Engineer: The starting design is a 92-residue minibinder against an AsnC family transcriptional regulator from Spirosoma.

The target sequence is: MIDRIDRQILDLLQQNARLTIQEIGQQINLSKTPVHERIRRLERDGVIDRYVTILNRKKIDSSLLAYCQVTLDKQTRDSFETYEAAVHMLPNVLECNRVSGTFDYLIKMVARNMDDYNDFYQEQLSVIPGTLHISSFFVIAEIKNSTVVPVNM

The binder starts as: GKELIKAIRKLEREIERLMKELGLETSPEFARLMKLMARLIKILARGENDEETELEIYQIQAEINDANINLPKEVRKLIRKFLKKVNEVMKQ

Predicted complex (target, then binder):
Amino acid sequence: MIDRIDRQILDLLQQNARLTIQEIGQQINLSKTPVHERIRRLERDGVIDRYVTILNRKKIDSSLLAYCQVTLDKQTRDSFETYEAAVHMLPNVLECNRVSGTFDYLIKMVARNMDDYNDFYQEQLSVIPGTLHISSFFVIAEIKNSTVVPVNM
Amino acid sequence: GKELIKAIRKLEREIERLMKELGLETSPEFARLMKLMARLIKILARGENDEETELEIYQIQAEINDANINLPKEVRKLIRKFLKKVNEVMKQ
């Protein structure tokens, strides 16, 4: 069970995971020991899943962002398992979700430029067994991209 | 430039010839691909460099990729050359 103090700690860590135990305690009026114990419990219980660094894609030559709608030729367990196993191995793919609606997967991917995207498409993405159609959309502007999950309800 | 666009048109004709040799000229993929390549060349010939034009060219390339997904490997190889040349024009 996540209580009110746990939610305050989670909110602070989601904004800046480099905050010290002391800095968190000062903001929520607790000493170091109870803050430390709560964080360790939240990590042990898997409420805090992992810590990661978020990169600026434009500064590492990965500025092209695309979404791909993938349709498979068959919607069977075997075809889904085959596709999903293959897409897991593709480093340019950041997200792959099996979705309801008129297509089977929504993929988020990155590339350095249009040539890199075309090579990835032709050599890796479209050749996954069962692939029938891929409709691609290039991101013009990223209006909002937040990792913060609202925890104060 | 003008020389790059001439090269792109030559590749378009080579793709058309190869698809006809393979008996694909009556396929819906052929009709779709010919229309997409022609539209792309027309946009490139205008010589505009704004962001809206660049995104339109990207989107047409994505449609060309989808149109050729099930075509023979020798056709797809020529289409890859065509797209690389298109991107050379865009880098100017």

How does it sit?

Analyst: All structures and binding effects here are model predictions, not experimental findings. Residues numbered above 100 are the target's, and lower ones are the binder's unless I say otherwise.

On binder helix 3, L55, Y58 and A62 cover a hydrophobic patch formed by I140, M114 and F138, while I69 rests against S126 and I134. Q59 hydrogen-bonds to the S136 backbone, Q61 to N118, N65 to N118 and Q122, and D66 to H133 and the I134 backbone. On helix 4, R80, K84 and K91 form salt bridges with E123, D119 and D115, respectively, and N87 hydrogen-bonds to D115.

Engineer: What happens with Q61R and N70W?

Analyst: Predicted binding is much weaker. Q61 normally lies against M114 while bonding to N118, and loop residue N70 only grazes L132. Both replacements are bulkier and might crowd the interface, but the variant has no reliable pose to show that.

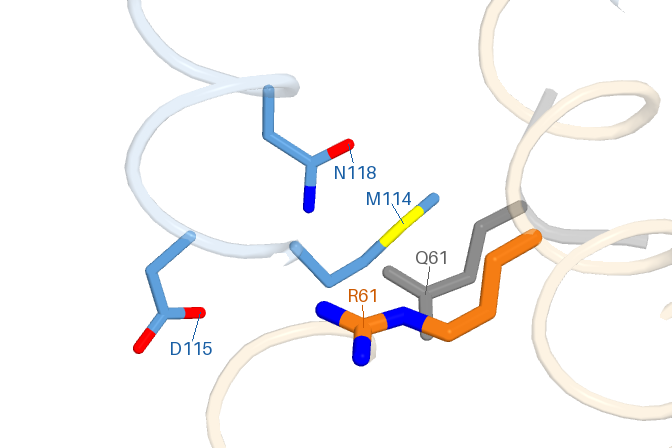
Q61R near target M114, D115 and N118, with the old side chain gray, the new one orange and target residues blue. The close-ups each come from a single predicted structure, whose polar contacts are dashed; some don't hold up in repeat predictions, and the text doesn't count them.

Engineer: And Q59M with N65D?

Analyst: The calculation strongly disfavors them, again without a dependable pose. Methionine cannot reproduce Q59's side-chain hydrogen bond, and aspartate brings negative charge toward an already acidic target helix. Either could be responsible.

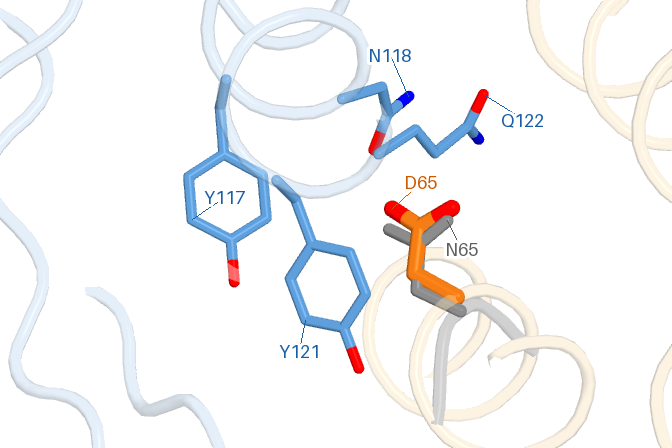
N65D, laid onto the earlier design's pose, near target Y117, N118, Y121 and Q122.

Engineer: How do Q61L and N65P fare?

Analyst: They are expected to hurt. L61 contacts M114 and F138 but gives up the N118 bond, and P65 meets Y117 and Y121 without asparagine's hydrogen bonds. The binder shifts, and Q59 and D66 lose their bonds to the target backbone. Proline may distort helix 3, since it lacks the backbone NH a helix relies on.

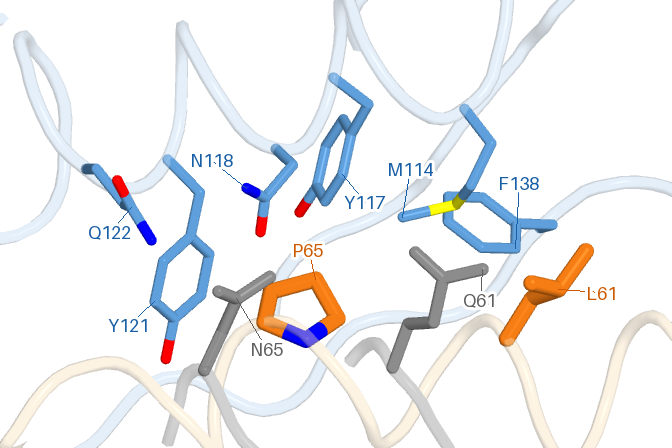
N65P and Q61L with target M114, Y117, N118, Y121, Q122 and F138.

Engineer: What about N65L and R76K?

Analyst: Predicted binding is stronger. L65 trades asparagine's bonds to N118 and Q122 for packing against them, while keeping contact with Y121. K76 just brushes Q122, where arginine has no steady contact. Leucine suits helices and can cover an aromatic ring, so it is the likelier contributor, though this trial cannot separate them. Both carry forward into the parent, the best design so far.

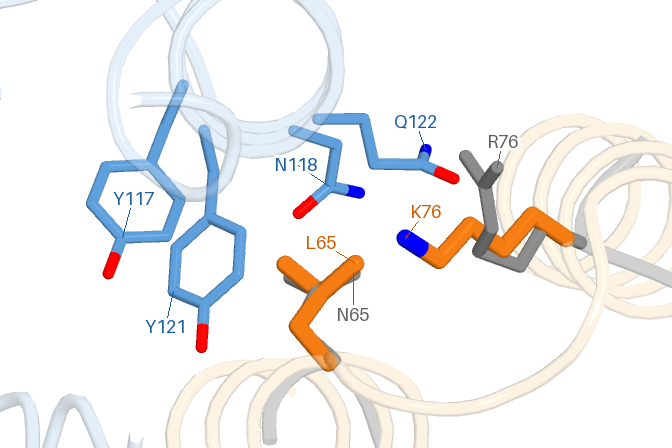
N65L and R76K beside target Y117, N118, Y121 and Q122.

Engineer: On that parent, what do Q61S and K84E do?

Analyst: The modelled interaction gets much weaker. The short S61 loses the N118 bond and hardly reaches M114. E84 puts a negative charge near D119, probably turning the starting salt bridge into repulsion. D66 also exchanges its I134 backbone bond for other contacts.

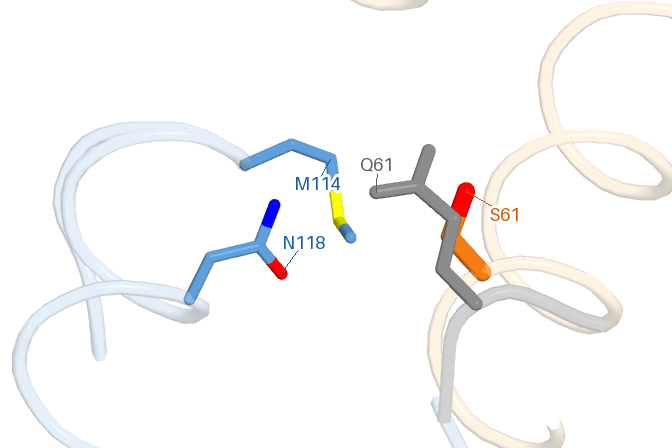
Q61S beside target M114 and N118.

Engineer: Suppose K84E comes with Y58F instead.

Analyst: That pair is disfavored by the calculation. F58 keeps tyrosine's contacts with the target's L64, M114 and F138, whereas E84 has no lasting partner. I suspect the lost attraction to D119, although removing the tyrosine hydroxyl could also matter.

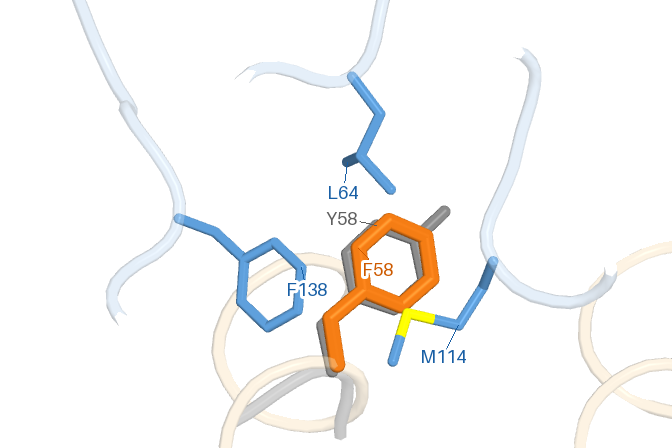
Y58F against target L64, M114 and F138.

Engineer: What comes of L55R and I69V?

Analyst: Predicted binding is far weaker. R55 scarcely meets I140, which leucine covers. In the parent, I69 sits against Y121, H133 and I134, but the smaller valine retains only Y121. Q59's bond to S136 also goes. Reduced hydrophobic packing at both ends of helix 3 is a plausible cause.

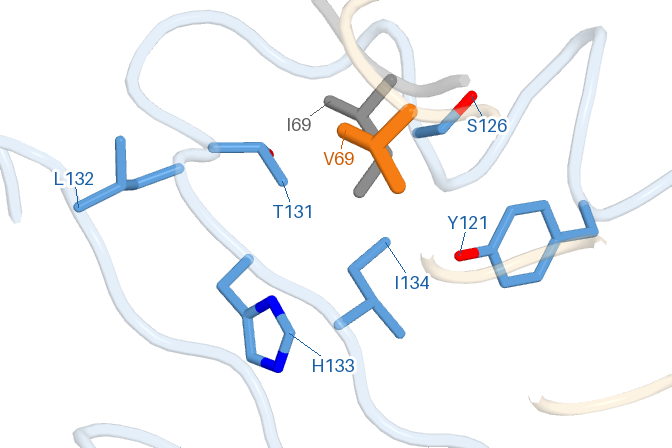
I69V near target Y121, H133 and I134.

Engineer: And I69E with K91Y?

Analyst: They are expected to hurt considerably. E69 hydrogen-bonds to Y121 but gives up isoleucine's packing, and Y91 exchanges the D115 salt bridge for glancing contact with N113 and M114. A carboxylate is costly to strip of water, so it may be ill suited to the partly hydrophobic site around position 69.

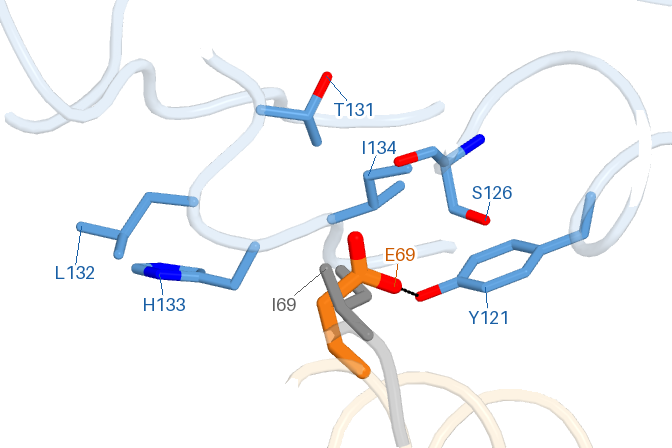
I69E near target Y121, H133 and I134.

Engineer: How about L55M and N70H?

Analyst: The calculation favors this pair. M55 covers I140 as leucine does. Where N70 only skims T131 and L132, H70 hydrogen-bonds to their backbone, although L65's backbone bond to Y121 disappears. Histidine may have the reach to secure the loop against the target, but methionine could contribute too. Both substitutions join the parent.

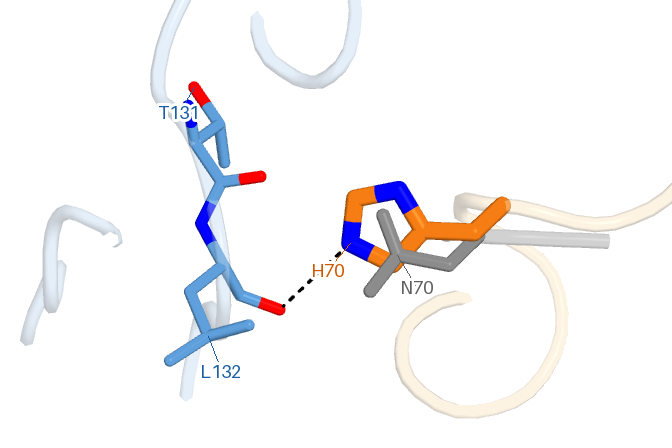
N70H beside target T131 and L132.

Engineer: What do K76R and L83F do from there?

Analyst: Predicted binding is weaker. Position 76 grazes Q122 with either side chain, while F83 presses against N118, which leucine hardly reaches. L65 and R80 gain contacts, but H70 loses its T131 bond. The bulkier ring may nudge the interface, though the contacts give no clear explanation.

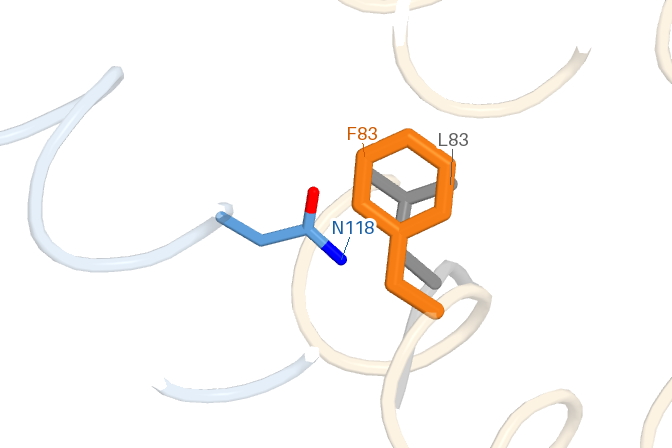
L83F beside target N118.

Engineer: What is the outcome for Q59S and D66L?

Analyst: The modelled interaction weakens sharply. S59 loses the S136 backbone bond and only brushes F138. L66 still lies against H133 but has none of aspartate's hydrogen bonds. Exposed backbone groups on a strand need polar partners, and these substitutions probably leave them unsatisfied.

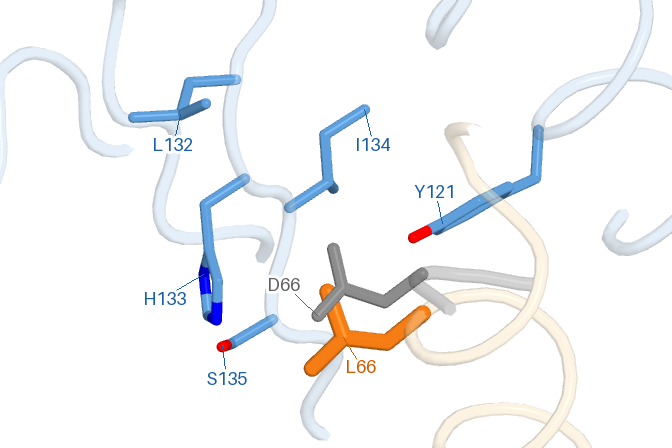
D66L near target Y121, H133 and I134.

Engineer: And L65I with K91L?

Analyst: They are strongly disfavored by the calculation. I65 keeps N118 and Y121 but swaps Q122 for Y117, and L91 loses the D115 salt bridge. Y58 slips off F138 and the target's L64, and Q59 lets go of S136. Isoleucine branches closer to the backbone than leucine, which might change how the helix seats.

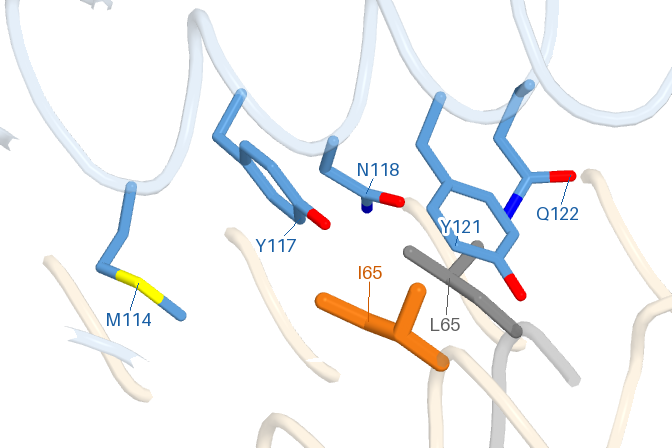
L65I among target Y117, N118, Y121 and Q122.

Engineer: What about K76D and K91A?

Analyst: Predicted binding is about the same, and the parent stays. D76 turns a faint contact with Q122 into a hydrogen bond. A91 loses the D115 salt bridge, and R80 loses one it makes with D119 in the parent. Either gains offset losses or those bridges matter little. This suggests that losing K91's charge alone does not explain the previous trial.

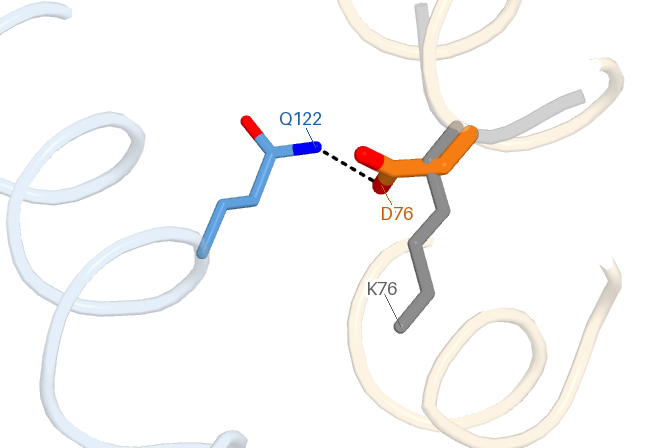
K76D beside target Q122.

Engineer: How do E21K and R39E turn out?

Analyst: The modelled interaction is essentially unchanged, so neither is kept. They lie on helices 1 and 2, with no steady target contact before or after, which probably explains why reversing their charges does so little.

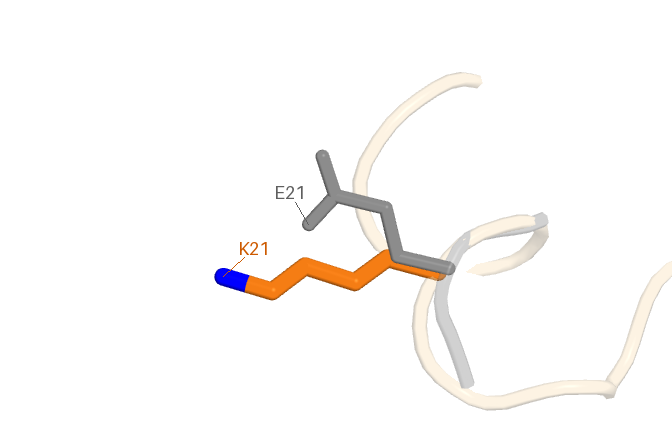
E21K, with no target residue close enough to be drawn.

Engineer: And D66M with K76H?

Analyst: These are expected to hurt. M66 keeps the backbone bond to Y121 and rests against I134, but loses aspartate's bonds to H133 and the I134 backbone. H76, like lysine, only skims Q122. The missing polar contacts at 66 seem the likelier cost.

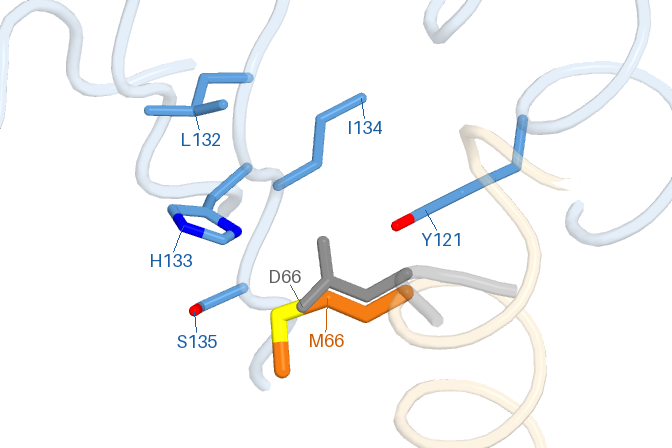
D66M near target Y121, H133 and I134.

Engineer: What happens with L65R and D66S?

Analyst: Predicted binding is much weaker, and no trustworthy pose emerges. Arginine puts a long, charged side chain where leucine fits against N118, Y121 and Q122. Serine may be too short to reproduce D66's bonds. Both explanations remain inferences.

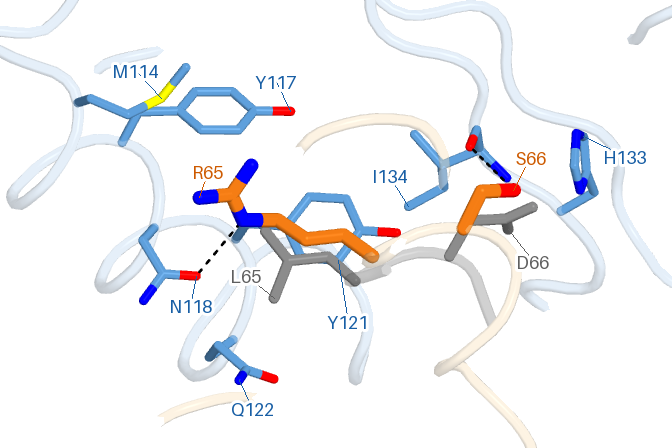
L65R and D66S near target N118, Y121, Q122, H133 and I134.

Engineer: How about E51Y and N87K?

Analyst: The calculation heavily disfavors them and cannot place the binder reliably. In the parent, E51 is only just in touch with I140, while N87 nestles against M114 and bonds to D115. Lysine complements D115's charge but might not fit that space, and tyrosine's bulk could also interfere.

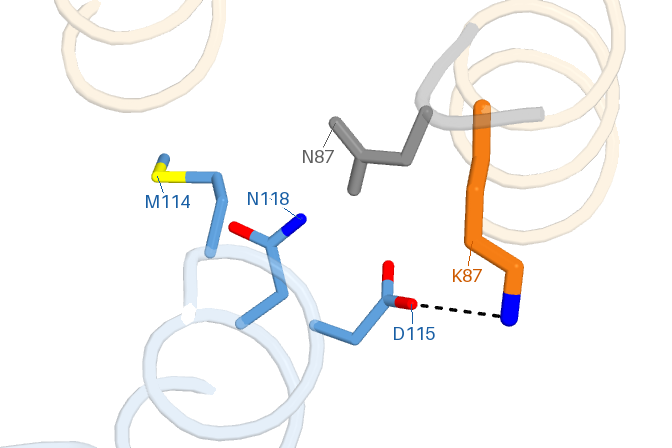
N87K near target M114, D115 and N118.

Engineer: And D66M with N87L?

Analyst: The modelled interaction gets far weaker. M66 contacts H133 and I134, and L87 contacts M114 and D115, but neither keeps the original side-chain hydrogen bonds. K84 replaces K91 as D115's salt-bridge partner. D66M fares less badly alongside K76H, which hints that N87L adds its own cost.

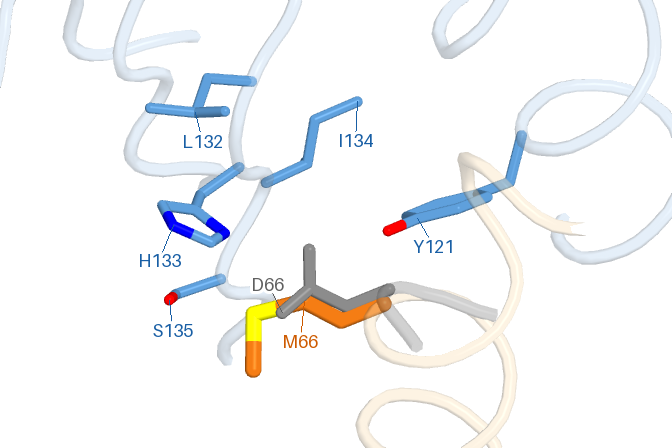
D66M near target Y121, H133 and I134.

Engineer: Which design is best overall?

Analyst: The one carrying L55M, N65L, N70H and R76K, with a confidently modelled interface and much stronger predicted binding than the start.

Its sequence is: GKELIKAIRKLEREIERLMKELGLETSPEFARLMKLMARLIKILARGENDEETEMEIYQIQAEILDANIHLPKEVKKLIRKFLKKVNEVMKQ

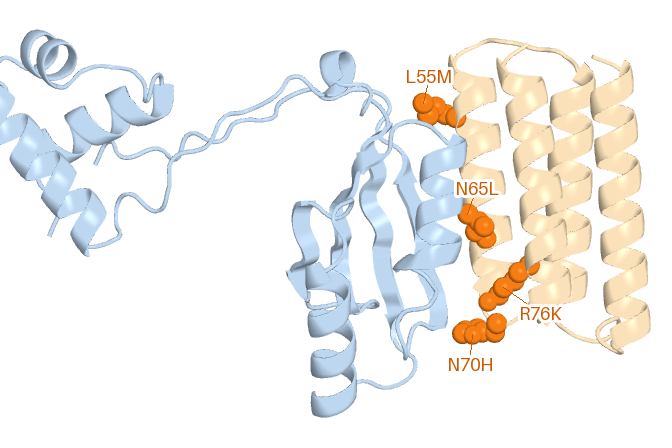
The whole final complex, with the target pale blue, the binder pale orange and side chains that differ from the start shown as orange spheres.

Engineer: So what does this target want from a binder?

Analyst: The predictions favor hydrophobic packing along helix 3: methionine or leucine at 55 against I140, tyrosine at 58 over M114 and F138, alanine at 62 beside F138, leucine at 65 against Y121, and isoleucine at 69 against Y121, H133 and I134.

They also favor polar side chains with the right reach: Q59, D66 and H70 for the target's exposed backbone, Q61 for N118, and N87 for D115. Positive charge at 80 and 84 suits the acidic helix carrying D119 and E123, while K91 appears less essential.

The changes to avoid are nonpolar replacements at 66 or 87, shortening 59, 61 or 69, proline or isoleucine at 65, charge at 55, 65 or 69, and an acid at 84. Because every substitution comes paired with another, these preferences are inferred from combinations.